A protein surface that mixes oily side chains with polar groups poses a double problem. A binder has to cover the nonpolar parts closely enough to exclude water, while compensating any buried polar group for the hydrogen bonds it gives up. Here the surface belongs to an EthD domain-containing protein from Leotiomycetes, and the binder is a nanobody.

The target sequence, which may be one domain of the protein: MAPPGLLWVNSKITSPQVSKDSFNKWYNQVHIPDIFASQGIESACRYKSTNPSADHPYLALYHIKDLDFLISAEFQAIPRTSTDYFPGPTHLCFDYAHFTSRIYEHIDTYEPDPVVSAAQRILISLL

The starting nanobody: QVQLVESGGGLVQPGRSLRLSCAASGYNLDVFVTAWYRQAPGKQRELVASIFLGVLTKYADSVKGRFTISRDNGKNTVYLQMNSLKPEDTAVYYCNVGYPNYWGQGTQVTVSS

Structure prediction before any mutation:
């Protein structure tokens, strides 16, 4: 079993046929839910660079339960097409945006208020 | 349109080596899991090795320590270095790219005295 880790993904839109609003709506409402449906990730966060000159201004961070997920059939099966958000004929996100990725192994987590977190988890488990 | 072209197969004696190549056109292999599969006559196709981002790799138990998958970003090509070949490695070897699941035509590897 591989360790947990982080998938770091930068992206930029490469075609005027896809607007910023449309790209981010696809990412947030379609792509990230599709990634969660694969059951290989624990969390996802999306960010935009504060640097207006950034070459790849969009960032997605995925906490991966087991890094071997990234080489799995489940990861491969995550849809990369959308007829609602990417024009034809392929409808493939890679034809309208460029993505770059990095992988990091988890080393440690710092949690400054573990007592509060534990109480919240106990309360959730009693529901 | 994505095309995958395998090369490097052939007839070799047991214990020898071969290097398979999978060249991609129309697509950047960086963002996909790329894999080698093989299928012997009368057998189901099986995963041999896979690679993601040039760094994450997975191997079938039967080839661990003998086969190495690698990637050349400059040539958009994935390799399978096959050392210490055995008769049971005889199969058609296929290159695969994860989504939307592209396959090459295959290259024959025959390991025989």

All structures and binding outcomes here are computed by a model, and none is measured. Residues are numbered sequentially along each chain, without an antibody numbering scheme.

At the start, the nanobody's first binding loop, CDR1, lies against target Leu92, Phe94, Ile71 and Gln76. CDR2 covers target Leu70, Ile71 and Phe75, which are helical, and Ser101 and Ile103 on a strand. CDR3 meets the target around Arg80.

Trial 1 changes tyrosine 27 to leucine in CDR1 and tyrosine 99 to phenylalanine in CDR3, and the model suggests that affinity stays about where it was. Tyr27 rests against target Leu92, whereas Leu27 finds no lasting partner. The binder's Phe99 still meets target Pro79 and Arg80 but, lacking a hydroxyl, touches Thr81 without the former hydrogen bond. Neither lost interaction seems essential, although the replacements could offset each other. Neither is kept.

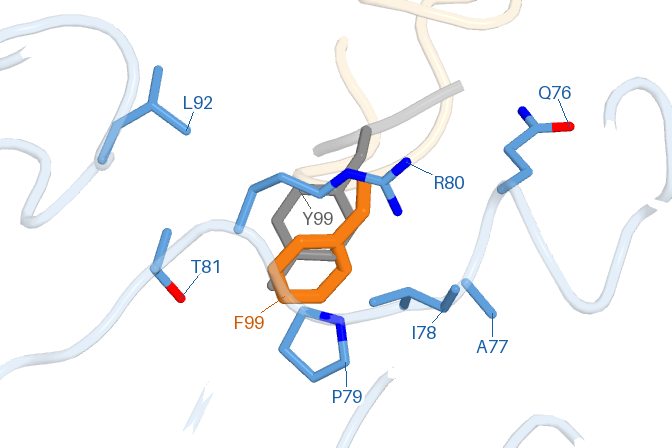
Tyrosine 99 to phenylalanine near target Pro79, Arg80 and Thr81, with the old side chain gray, the new one orange and target residues blue. In every panel, a dashed line is a polar contact in that particular model; the text goes by what most predictions agree on, which may be fewer bonds.

Trial 2 changes valine 31 to methionine in CDR1, and the binder is expected to attach about as firmly as before. Val31 touches target Phe94, and the longer methionine also reaches target Phe99. The added contact may only repay the cost of holding a flexible side chain still. Valine stays.

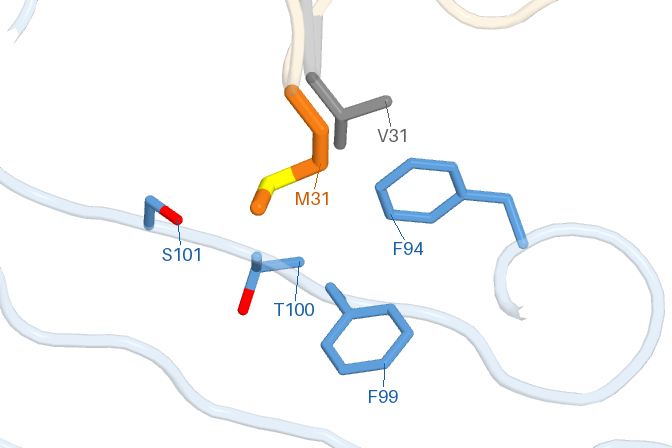
Valine 31 to methionine beside target Phe94 and Phe99.

With leucine 56 to tyrosine in CDR2, trial 3, predicted binding comes out weaker than for the working design. Leu56 lies against target Leu70, Ile71 and Ile103. Tyrosine trades Leu70 for Leu67 and hydrogen-bonds to target Asp68. A flat ring probably fits this aliphatic patch less well, and a new hydrogen bond need not compensate when water can offer much the same. The replacement is dropped.

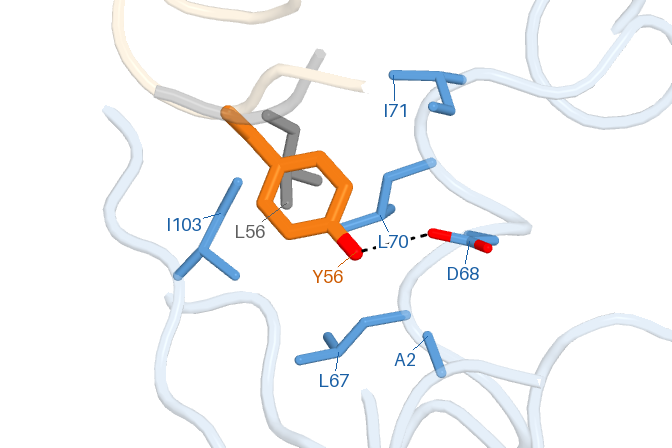
Leucine 56 to tyrosine among target Leu67, Asp68, Leu70, Ile71 and Ile103.

In trial 4, the model suggests that serine 50 to alanine in CDR2 leaves affinity essentially unchanged. Both small side chains touch target Ile71, which the binder's Phe52 now contacts too. The serine hydroxyl apparently contributes little. The starting sequence remains the working design.

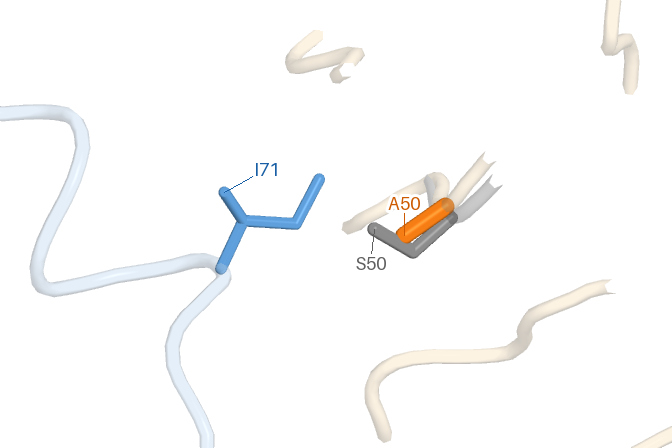
Serine 50 to alanine next to target Ile71.

Carrying tyrosine 99 to asparagine in trial 5, the binder is predicted to attach more firmly. In CDR3, the tyrosine leans on target Pro79 and Arg80 and hydrogen-bonds to Thr81. Asparagine instead sits against target Gln76 and hydrogen-bonds to the backbone of Gln76 and Ile78. Elsewhere, binder Tyr27 gains a hydrogen bond to target Asp95. A short amide pairs well with exposed backbone because neither partner has much freedom to lose, which may explain the gain. Asn99 enters the working design.

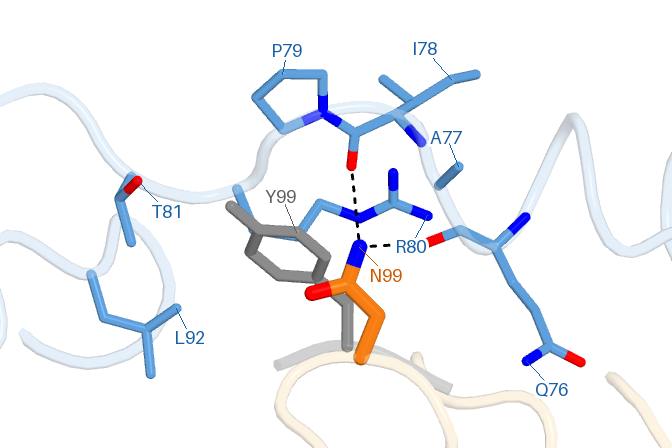
Tyrosine 99 to asparagine alongside target Gln76, Ile78, Pro79 and Arg80.

Trial 6 combines asparagine 28 to threonine in CDR1 with leucine 53 to asparagine in CDR2, and computed binding comes out stronger than for the working design. Asn28 only grazes target His98, whereas Thr28 hydrogen-bonds to it. Leu53 simply covers target Ser101 and Ile103, whereas Asn53 keeps the Ile103 contact and hydrogen-bonds to both the backbone and side chain of Ser101. Binder Asp30 also gains hydrogen bonds to Ser101, and binder Val31 reaches target Thr100.

The target's polar strand residues seem better satisfied this way, though the credit cannot be divided between the replacements. Both are carried forward.

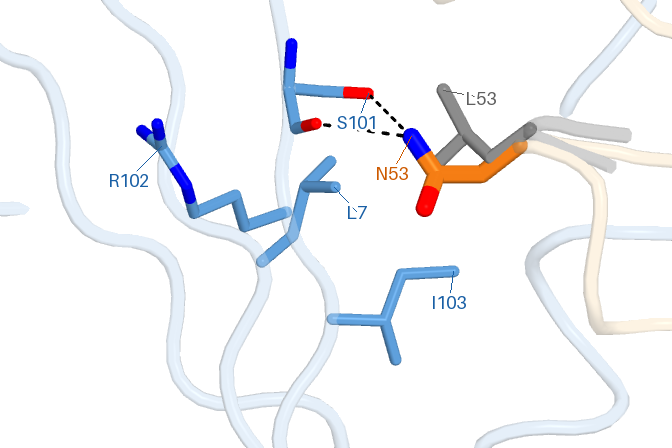
Leucine 53 to asparagine beside target Ser101, Arg102 and Ile103.

In trial 7, the model suggests that leucine 56 to isoleucine raises affinity. In the current working design, this CDR2 leucine touches target Leu70 and Ile103. Isoleucine keeps those neighbors and adds Leu67 and Ile71. The two side chains are isomers, so the likely advantage is shape: branching nearer the backbone seems to spread the same hydrocarbon more snugly over the patch. Ile56 is kept.

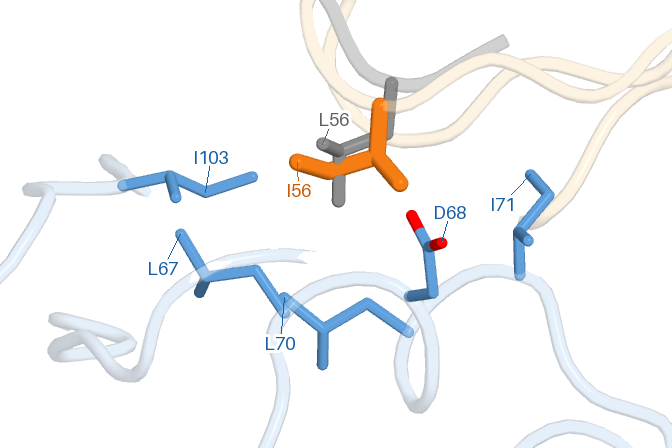
Leucine 56 to isoleucine among target Leu67, Leu70, Ile71 and Ile103.

Trial 8 changes valine 33 to isoleucine in CDR1, and the binder is expected to hold the target more firmly. Both residues contact target Ile71, Phe75 and Gln76, so the partners alone do not explain the result. The extra carbon may fill a small gap while preserving valine's branching. Ile33 joins the working design.

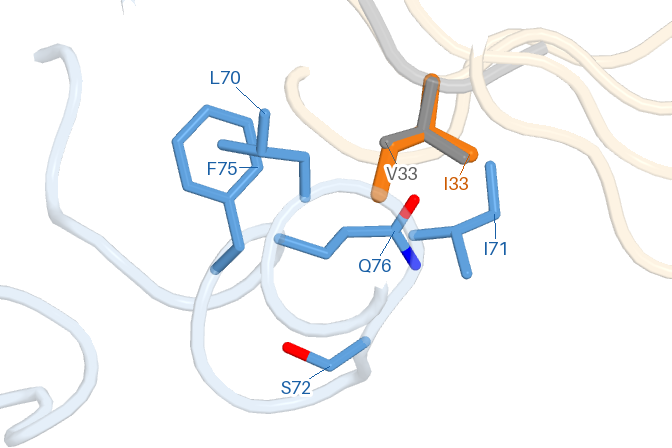
Valine 33 to isoleucine against target Ile71, Phe75 and Gln76.

With phenylalanine 52 to alanine in CDR2, trial 9, predicted binding comes out far weaker. The ring of Phe52 contacts target Leu7, Leu70, Phe75 and Ile103, bridging nonpolar residues from helices and strands. With alanine, the model cannot place the binder reliably, so no new contacts can be described. A methyl group presumably leaves too much of this space empty, suggesting that the ring is an anchor. Phe52 stays.

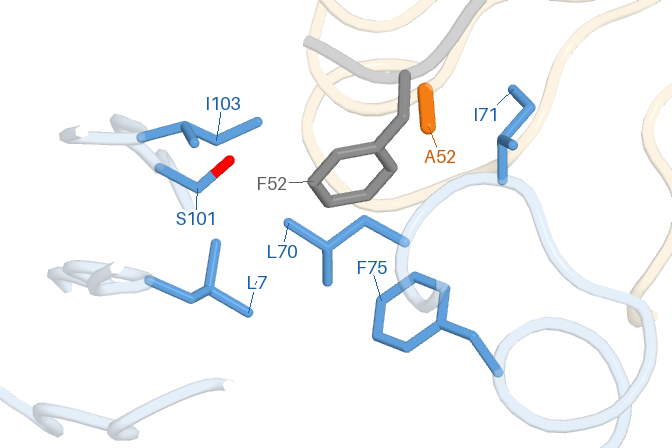
Phenylalanine 52 to alanine among target Leu7, Leu70, Phe75 and Ile103.

Trial 10 pairs phenylalanine 32 to tyrosine with isoleucine 33 to proline in CDR1, and the model suggests much lower affinity. Phe32 rests on target Phe94, but Tyr32 lies against target Arg80 and hydrogen-bonds to the backbone of Gln76. Pro33 retains target Phe75 and Gln76 while losing Ile71.

The disturbance spreads. Binder Tyr27 and Thr28 lose their hydrogen bonds to target Asp95 and His98, with Thr28 now touching Phe94, and binder Asn99 exchanges the backbone of target Gln76 for that of Ala77. Proline restricts the backbone and lacks an amide hydrogen, so it may reshape the loop, but this trial cannot assign the loss to either replacement. Both are dropped.

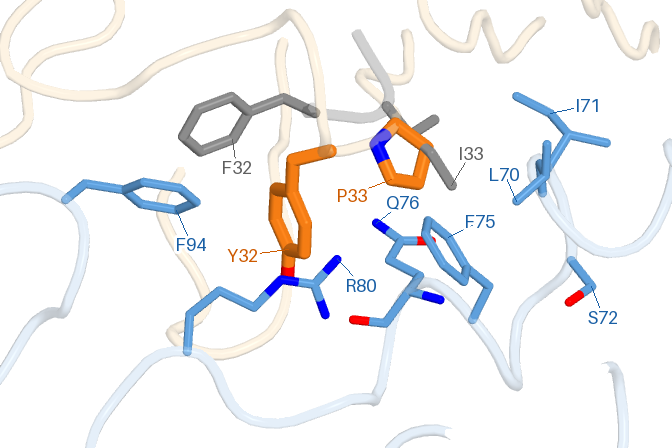
Phenylalanine 32 to tyrosine and isoleucine 33 to proline near target Ile71, Phe75, Gln76, Arg80 and Phe94.

Carrying phenylalanine 32 to tyrosine alone in trial 11, the binder is predicted to attach less firmly. Either ring rests on target Phe94, so the contacts offer no clear cause. Perhaps the hydroxyl sheds water without finding a partner. The loss is smaller than in trial 10, implying that proline adds harm there. Phe32 is retained.

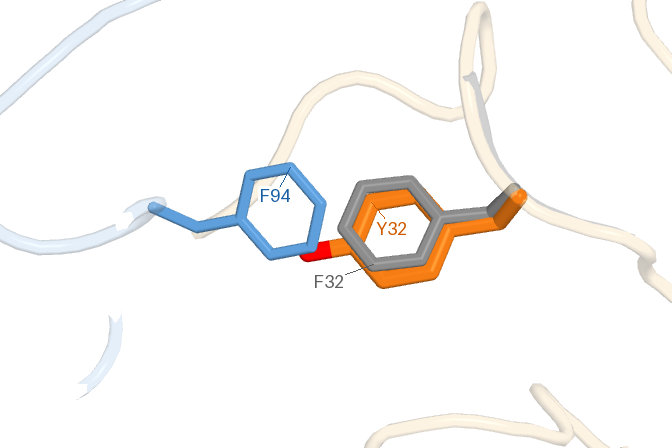
Phenylalanine 32 to tyrosine next to target Phe94.

With proline 100 to alanine in CDR3, trial 12, modelled binding comes out far weaker than for the working design. Alanine touches target Leu92 and Phe94 just as proline does, but binder Tyr27 loses its hydrogen bond to target Asp95. So large an effect suggests that the proline ring supplies a close fit, or a rigidity that helps position neighboring residues. Pro100 stays.

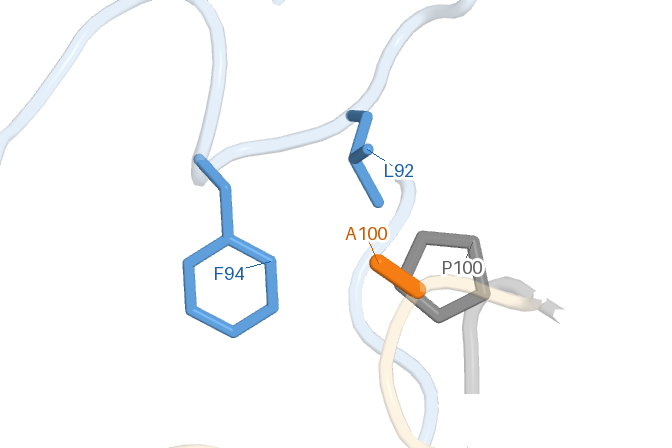
Proline 100 to alanine beside target Leu92 and Phe94.

In trial 13, the model suggests that glycine 98 to histidine in CDR3 lowers affinity. Glycine hardly reaches target Gln76, whereas histidine presses against it and forms a hydrogen bond. Those added contacts do not account for a loss. A side chain here may crowd the interface or disfavor a backbone shape that glycine adopts easily. The working design keeps glycine.

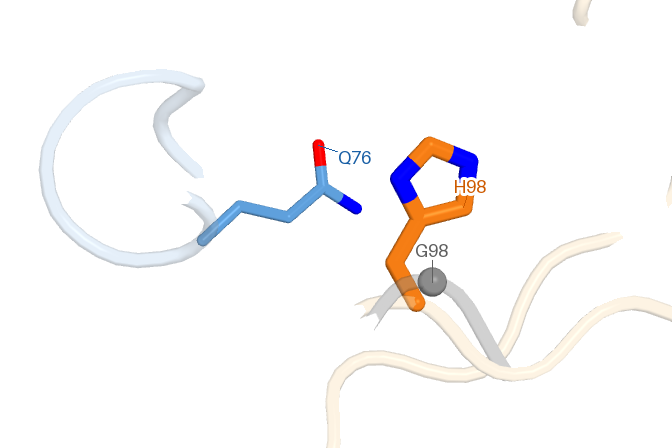
Glycine 98 to histidine near target Gln76.

Trial 14 changes glycine 98 to threonine, and the binder is expected to attach less firmly. Threonine also turns the glancing contact with target Gln76 into packing and a hydrogen bond. Since a small branched residue and a larger ring both fare worse, the useful feature is probably glycine's lack of a side chain. Gly98 again stays.

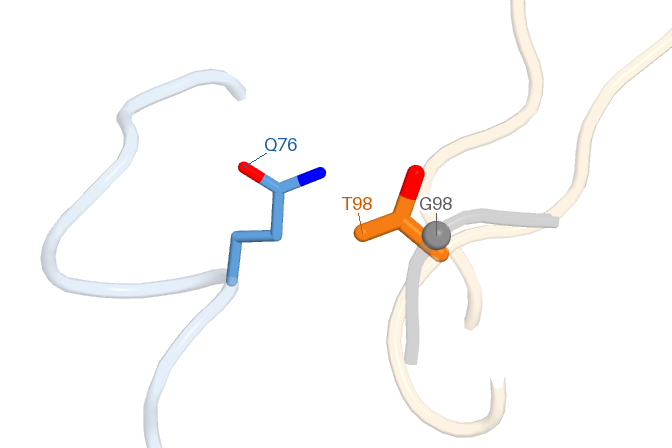
Glycine 98 to threonine near target Gln76.

Trial 15 combines threonine 28 to tyrosine in CDR1 with asparagine 99 to glutamate in CDR3, and computed binding comes out weaker. Tyr28 still touches target His98 but lacks threonine's hydrogen bond. Glu99 lies against target Gln76 and Arg80 without asparagine's bonds to the backbone of Gln76 and Ile78, and binder Ile56 loses target Leu70. A carboxylate cannot donate hydrogen bonds as an amide can, which may matter despite the positive arginine nearby. Either replacement could be responsible, and neither is kept.

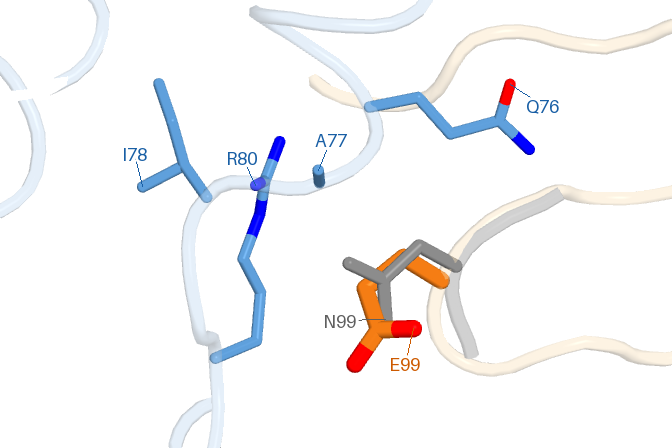
Asparagine 99 to glutamate alongside target Gln76, Ile78 and Arg80.

Trial 16 changes phenylalanine 52 to methionine and lysine 58 to glycine in CDR2, and the model suggests far lower affinity. Beforehand, Phe52 sits among target Leu7, Leu70, Phe75 and Ile103, and Lys58 touches target Ile71. Afterward, no dependable arrangement of the complex emerges. Losing the ring is a plausible cause, given trial 9, but glycine also removes a side chain and may loosen the backbone. Both replacements are set aside.

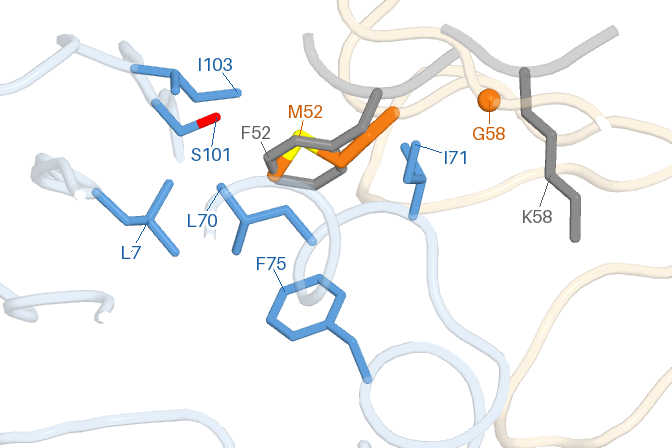
Phenylalanine 52 to methionine and lysine 58 to glycine with target Leu7, Leu70, Ile71, Phe75 and Ile103.

The best design overall is the one reached in trial 8, carrying Thr28, Ile33, Asn53, Ile56 and Asn99. It is predicted to bind far better than the starting nanobody, and its interface is modelled with confidence.

Its sequence: QVQLVESGGGLVQPGRSLRLSCAASGYTLDVFITAWYRQAPGKQRELVASIFNGVITKYADSVKGRFTISRDNGKNTVYLQMNSLKPEDTAVYYCNVGNPNYWGQGTQVTVSS

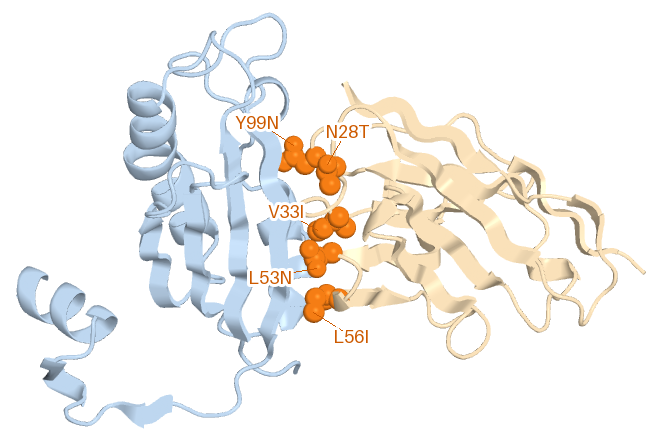
The final complex, with the target pale blue, the binder pale orange and side chains that differ from the start as orange spheres.

Against this target, the predictions favor closely fitted nonpolar side chains over target Leu70, Ile71, Phe75 and Ile103: phenylalanine at binder position 52, supported by isoleucines at 33 and 56. Against target Phe94, they favor keeping binder Phe32 and Pro100. The polar parts are best met by short, neutral hydrogen-bonding residues, with Asn99 addressing the backbone of target Gln76 and Ile78, and Thr28 and Asn53, introduced together, addressing target His98 and Ser101.

Binder positions 31 and 50 tolerate the replacements tried. The predictions disfavor removing the ring at 52 or 100, tyrosine at 32 or 56, histidine or threonine in place of Gly98, the combination of Tyr28 and Glu99, and probably proline at 33. An added contact or hydrogen bond is not enough on its own, and appears to help only when the side chain also suits the space and the loop that carries it.